The binder covered a largely helical surface of a SARP family transcriptional activator from Streptosporangiaceae, where alanines and leucines lay among charged side chains, together with a loop near the target's C-terminus. All structures and binding outcomes described here were computer predictions, not measurements.

Target sequence: MLAETHEVDTASFRRLAALGLAEMRSGSLRAGESTLERALSLWQGPIGQGCTASLHLKARFHTFDELWITVRERLVGARLTMGRTTDLIPDIREILAVAPFREAAWAHLIRASYLGGDVAGAIRAWDQATRTLSDELGLDVSSALRQLHTAVLRRDDEAVRRFGHFPAERFTA

Starting minibinder sequence: SESERRKKLFDSFDEKTLDAALELAIAPDEEFEEVMRNYAKVVGIPEEEADEILDNQEKINEATAGLLKFLAEQLEENE

In silico complex, binder last:
């Protein structure tokens, strides 16, 4: 089970991931979701997990693990924006287990908890995010994450649902 | 052979462009402009043209559609 076979799978994954992420950036969330699901269907697990390969191969696998995490994170974000809340929390916690400093993943945990009817859980997720960043990195949360927290406290369902959405238009000067 | 050497050169160029396209696709919104300019350099879009694209949402959408077409063509070439 050789590096050549693995490289073919990862090249296809990279191409589908880039396509799906571009679709989401252009505002085509449904198309992007379908494309990213195809990308993940090529996935057989964390690429570097259980591998005894050289340091060069481990570094290369680590780069693909970052893309895989990004794909999963963006997929969850798009699903929340489209109003889907079922069974997302386990996926988000898996992302946070390996990437606990991704503010976007914390934002999705807050969103999924709130939109699923667990406002107390959303507030606990905010507190956990704040403590994790402060205790481990000495950082305050971003203004974007503070805005999401405010939206939860104001019970602004639409602001929580659309948080981090990539609109078809951007602000112009 | 020349055919094999041209294929290797072409594959290397495609990989560089694919890496730049991937960076653009994953860029955070606050970094999008900087990453878009880097992508424009890689694919040979003049800086002045990149400025026009970034000032106009319709041109951003066109550039995004071009990226989607490029990525779709790369998937077909590997079948």
């Amino acid at each position: 089970m050789l590096a050549e076979t693995h490289e073919v799978d990862t090249a296809s994954f990279r191409r589908l991931a880039a396509l799906g992420l571009a679709e989401m950036r252009s505002g085509s969330l449904r198309a992007g979701e379908s494309t990213l699901e195809r990308a993940l269907s090529l996935w057989q697990g964390p690429i570097g997990q259980g591998c005894t390969a050289s340091l060069h191969l481990k570094a290369r696998f680590h780069t693909f693990d970052e893309l895989w995490i990004t794909v999963r994170e963006r997929l969850v974000g798009a699903r929340l924006t489209m109003g889907r809340t079922t069974d997302l929390i386990p996926d988000i916690r898996e992302i946070l287990a390996v990437a606990p400093f991704r503010e976007a993943a914390w934002a999705h945990l807050i969103r999924a908890s709130y939109l699923g009817g667990d406002v107390a859980g959303a507030i606990r997720a905010w507190d956990q995010a704040t403590r994790t960043l402060s205790d481990e990195l000495g950082l305050d949360v971003s203004s974007a994450l503070r805005q999401l927290h405010t939206a939860v406290l104001r019970r602004d369902d639409e602001a929580v649902r659309r948080f981090g959405h990539f609109p078809a238009e951007r602000f112009t000067a | 052979s020349e055919s094999e050497r041209r294929k290797k050169l072409f594959d290397s160029f495609d990989e560089k462009t694919l890496d730049a396209a991937l960076e653009l696709a994953i860029a955070p919104d606050e970094e999008f402009e900087e990453v878009m300019r880097n992508y424009a350099k890689v694919v040979g879009i003049p800086e002045e043209e990149a400025d026009e694209i970034l000032d106009n949402q319709e041109k951003i959408n066109e550039a995004t559609a071009g990226l989607l077409k490029f990525l779709a063509e790369q998937l077909e070439e590997n079948e």

Each mutant carried changes to the binder alone and was compared with the parent, the best design up to that point. The starting design had no reliable pose on the target, so its residues could not be assigned contacts.

The first mutant combined L22R in helix 2 with Q57A in a loop. These changes yielded a binder predicted to grip the target less firmly than the parent. It found no dependable pose either, leaving the cause unclear.

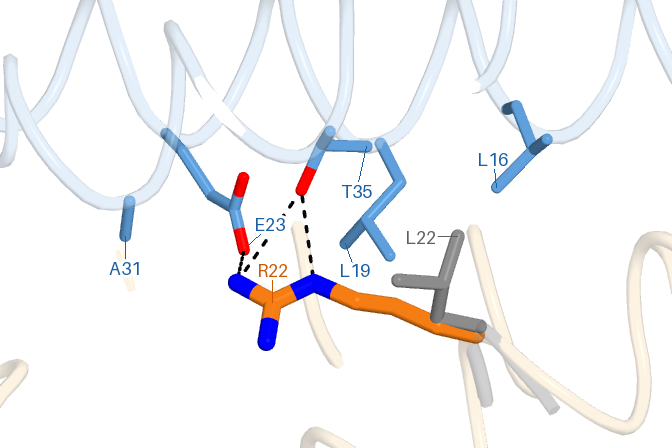
L22R beside target L19, E23 and A31, with the old side chain in gray, the new one in orange and target residues in blue. Here and below, any dashes link polar atoms that lie close in one sampled model; the description keeps to bonds found in a majority of the models.

D29E lengthened an acidic side chain in helix 3, and L71H put a polar ring into helix 5. The model suggested that the pair hindered recognition of the target. Placement remained uncertain, and no contact could explain the decline.

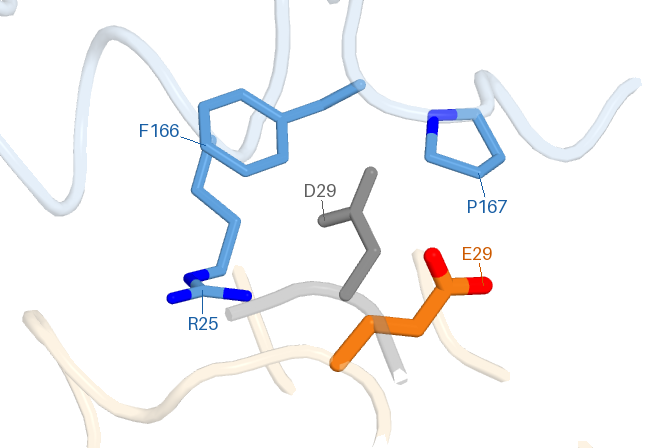
D29E with target R25, F166 and P167.

D19K reversed a charge in helix 2, while A27N added an amide to the following loop. Computationally, this mutant bound unfavorably compared with the parent, again without a settled interface.

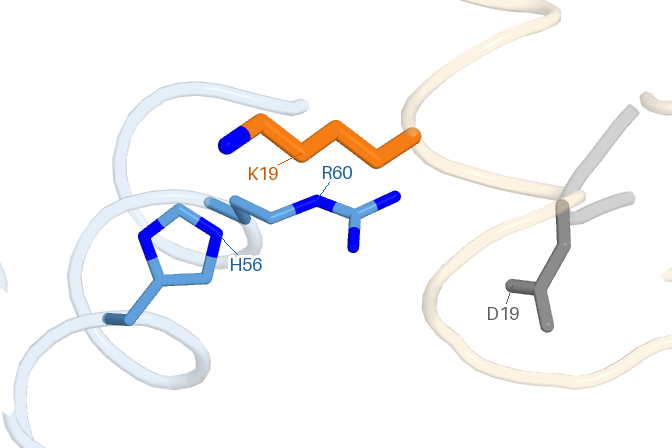
D19K with target H56 and R60.

L18R and A25R brought two arginines into helix 2, accompanied by A27E in the loop. The variant was predicted to engage the target less strongly than the parent did. Three new charges had produced no defined pose, and their separate effects were unknown.

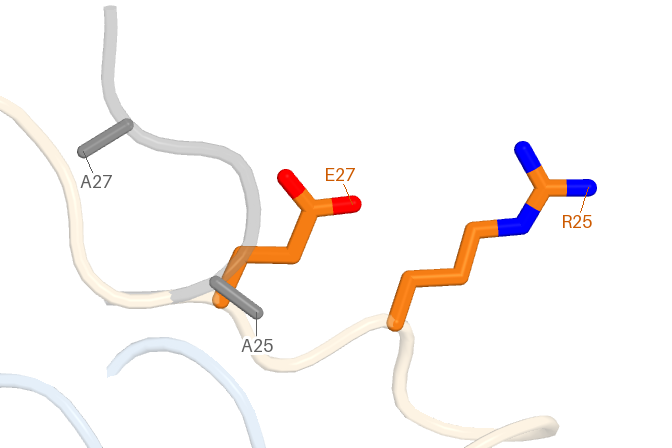
A25R and A27E, with no target residue near enough to draw.

L24H in helix 2 and F32Y in helix 3 made two hydrophobic positions more polar. The resulting binder was expected to hold the target less firmly than the parent, and it too lacked a trustworthy placement.

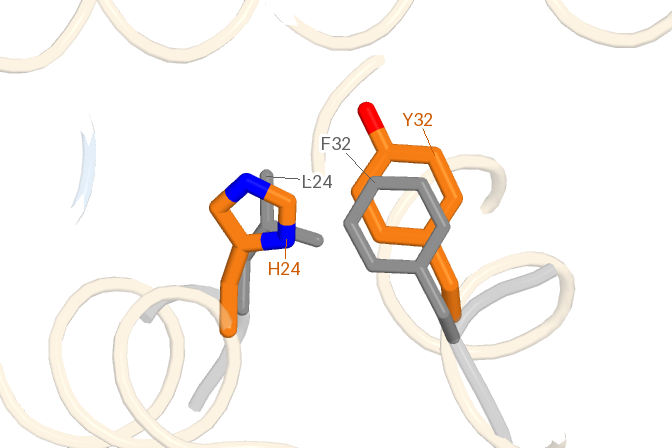
L24H and F32Y, with no target residue within drawing range.

L68Y and L75W replaced two leucines of helix 5 with bulky aromatic residues. According to the model, they impaired recognition. No reliable pose emerged, and the starting design remained the parent.

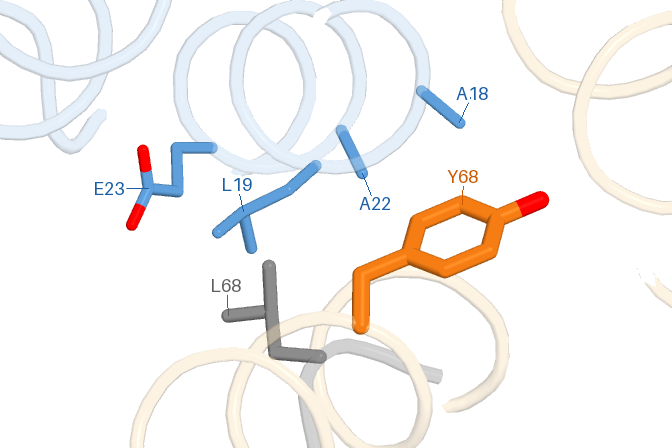
L68Y with target A18, L19, A22 and E23.

K59N, I60K and N61P altered three consecutive residues where a loop entered helix 5. Computationally, this mutant bound far more favorably than the parent, and it took the parent's place. A well-defined pose appeared, in which P61 packed against target S26 and F166, N59 grazed target P167 and F171, and K60 brushed target R25. Proline often suits the first turn of a helix and may have steadied this junction against the target, although no single change could be credited.

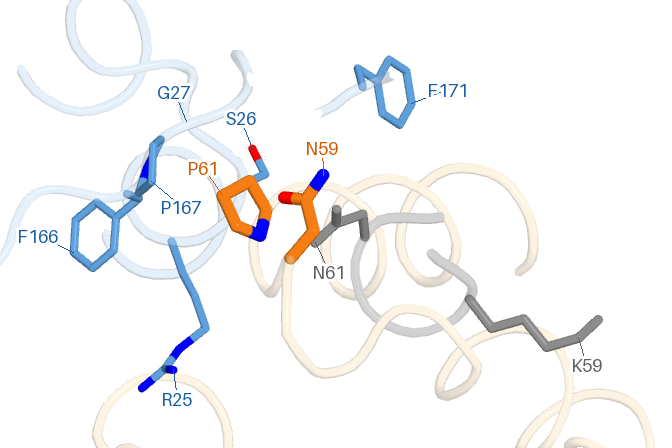
N61P and K59N with target R25, S26, F166, P167 and F171.

I26E and F32Q were introduced into this new parent, where I26 in helix 2 rested on target T70 and F32 in helix 3 on target R25. The variant was predicted to engage the target much less strongly, and its pose was no longer reliable. Glutamate and glutamine may have been poor substitutes for nonpolar packing, such as that of a phenyl ring against an arginine side chain.

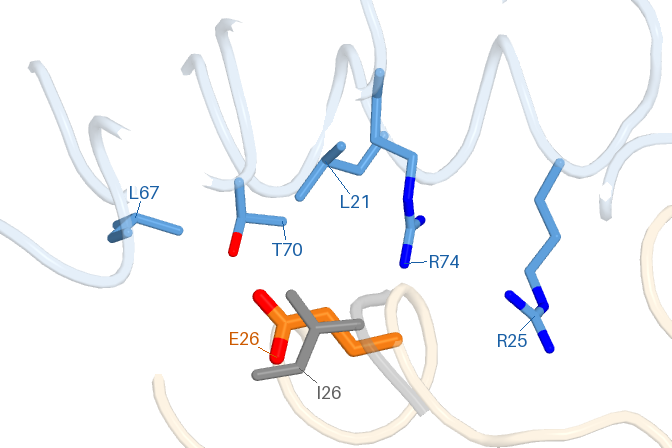
I26E with target L21, R25, L67, T70 and R74.

R6E and F10Y both lay in helix 1. R6 had lightly touched target L19, E23 and S28, while F10 packed against target A18 and L19 and made a backbone hydrogen bond to target R15. The changes yielded a binder with a far weaker predicted grip than the parent's and no definite pose. The new glutamate may have been repelled by target E23, or the tyrosine hydroxyl may have fitted poorly on a nonpolar patch.

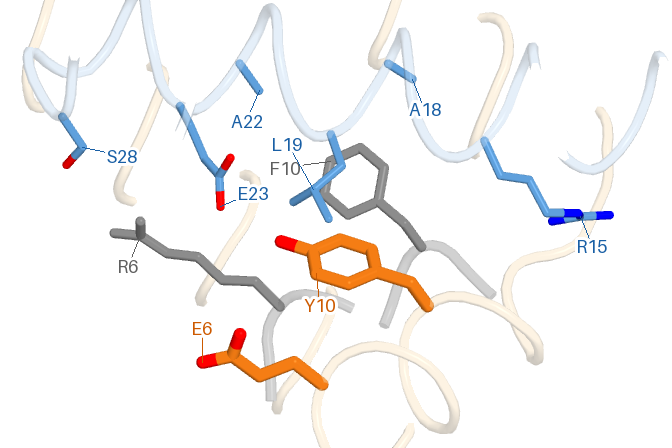
R6E and F10Y with target R15, A18, L19 and E23.

S12P in helix 1 and E62K in helix 5 changed residues without persistent target contacts, and L22F replaced a leucine lying against target R14, A18 and L67. The model suggested that together they severely hindered recognition, and the pose became uncertain. As with arginine earlier, a larger residue at position 22 may have been hard to accommodate, but proline could equally have disturbed helix 1.

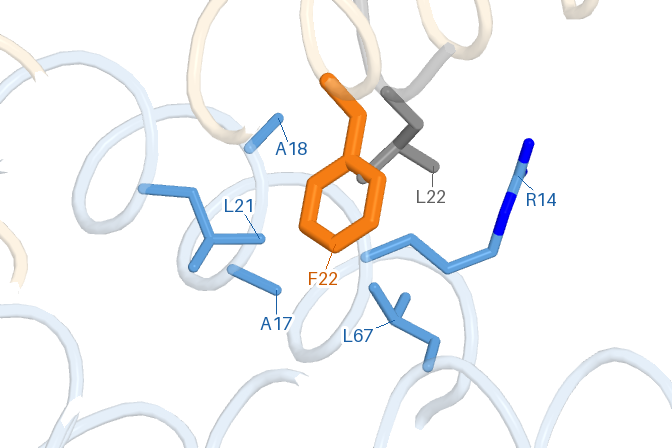
L22F with target R14, A18, L21 and L67.

D19E and A25V each enlarged a residue of helix 2. D19 had formed a salt bridge with target R14, and A25 had packed against target L21 while hydrogen-bonding through its backbone to target R25 and R74. Computationally, the mutant bound far less favorably than the parent and could not be placed with confidence. Since the charge was retained, geometry was the likelier cause: glutamate may have overreached, or branched valine may have pushed the backbone away from the arginines.

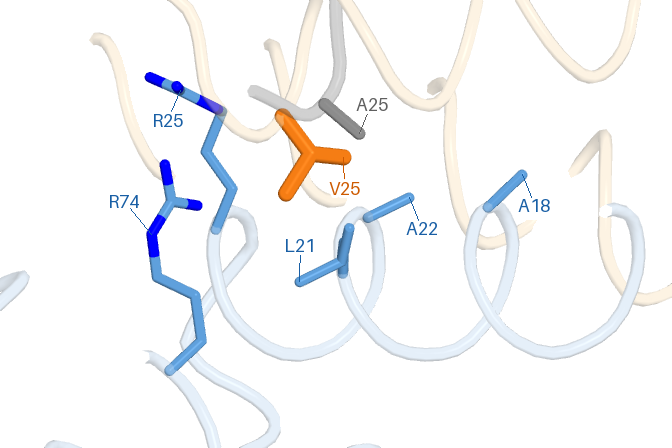
A25V with target L21, R25 and R74.

K7E reversed the charge of a helix 1 lysine that lay on target L19, close to the similarly charged target R38. G66S changed a helix 5 glycine with no lasting target contact. This variant was predicted to engage the target more strongly than the parent did, and both changes were carried forward. E7 kept the packing on L19 and formed a salt bridge with R38, while binder R6 gained packing against target E23. Turning repulsion into attraction was the most plausible explanation, though S66, still without a steady contact, might have stabilized its helix.

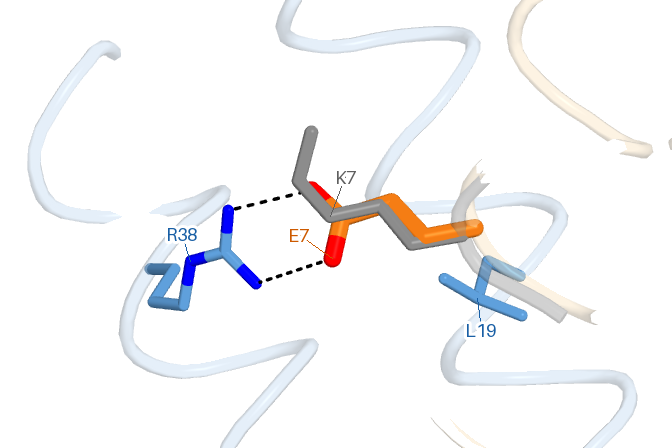
K7E with target L19 and R38.

L18I altered a helix 2 leucine that packed against target R14 and R15, and Q57A shortened a loop residue that made no regular contact. The pair yielded a binder predicted to grip more firmly than the parent, which it replaced. I18 additionally reached target A18, and A57 settled against target F171, although binder L22 lost its packing on target R14 and binder I26 its packing on target T70. The new nonpolar contacts may have outweighed those losses. Q57A had also appeared in the first mutant, so its value could have depended on the accompanying sequence.

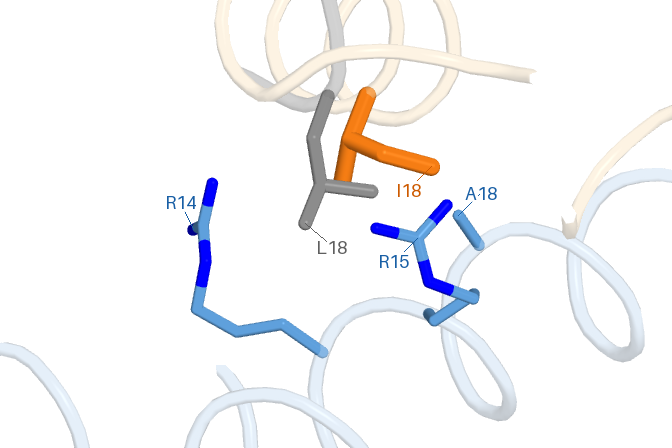
L18I with target R14, R15 and A18.

E2M, I26T and D55S were tested together. E2 in helix 1 had no stable contact, I26 now only skimmed target L21, R25, T70 and R74, and D55 in helix 4 made a backbone hydrogen bond to target R170. The model suggested that recognition was essentially unaffected, and the parent was retained. T26 kept the same light contacts, M2 made none, and S55 lost the hydrogen bond. Threonine, branched like isoleucine and uncharged, may have fitted where the earlier glutamate did not, though the accompanying changes differed.

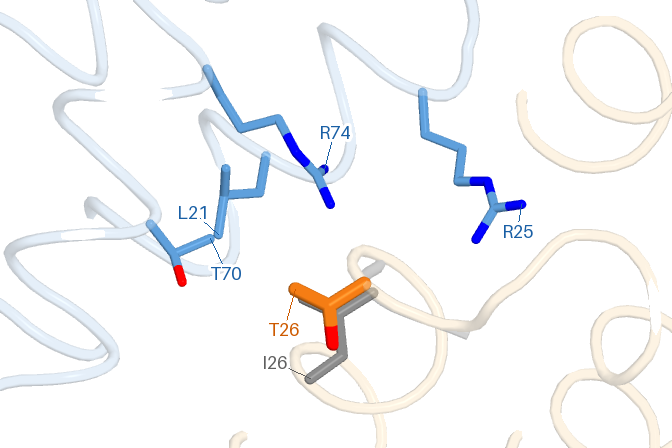
I26T with target L21, R25, T70 and R74.

E23Q in helix 2, V43A in helix 3 and F70Y in helix 5 all affected residues with no consistent target contact. Computationally, the mutant bound comparably to the parent and was not adopted. The new side chains also stayed clear of the target, which probably explained their tolerance.

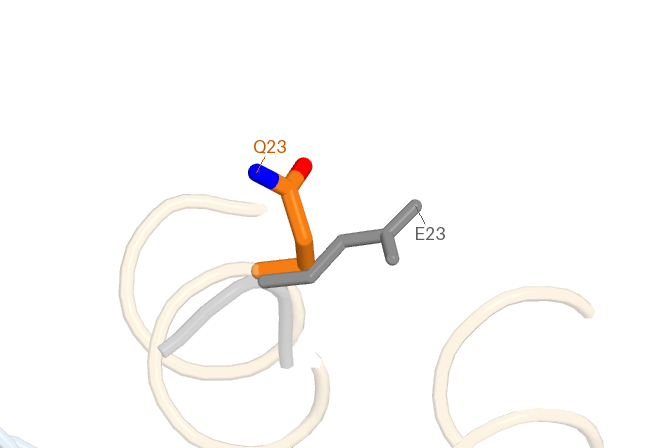
E23Q, with no target residue close enough to show.

The best design overall therefore carried K7E, L18I, Q57A, K59N, I60K, N61P and G66S. It had a confidently modelled interface and was predicted to bind far better than the starting design.

Final sequence: SESERREKLFDSFDEKTIDAALELAIAPDEEFEEVMRNYAKVVGIPEEEADEILDNAENKPEATASLLKFLAEQLEENE

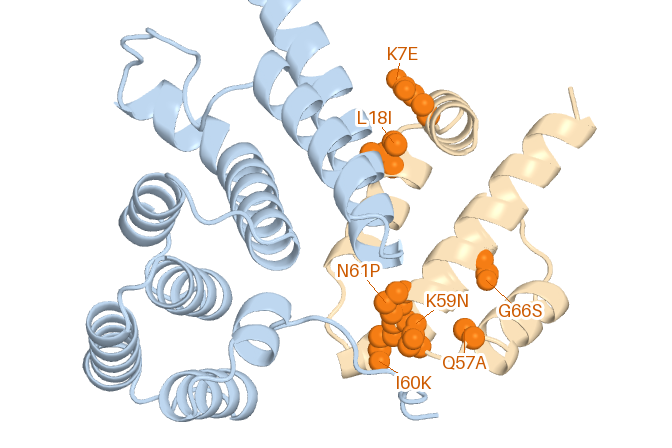
The final complex, with the target in pale blue, the binder in pale orange and side chains that differ from the start as orange spheres.

Against this target, the predictions favored nonpolar packing bordered by complementary charges. Binder F10, I18, L22, A25 and L68 covered the patch formed by target A18, L19, L21, A22 and L67. Around it, acidic binder residues E7, D19 and D29 paired with target R38, R14 and R25, respectively, and binder R6 paired with target E23. Target R25 was a focal point, also receiving packing from binder F32 and T64 and backbone hydrogen bonds from binder positions 24, 25 and 27. Binder P61 sat on target S26, while L54, A57 and K60 gathered around target F171, and the backbone of binder E58 bonded to that of target R170.

The predictions argued against like charges facing target R38 or E23, larger side chains at binder positions 19, 22 and 25, and added polarity at positions 10 and 32. Because every change was made in combination, these preferences were inferences about individual positions. Binder positions 2, 23, 43 and 70, away from the interface, appeared to leave more freedom.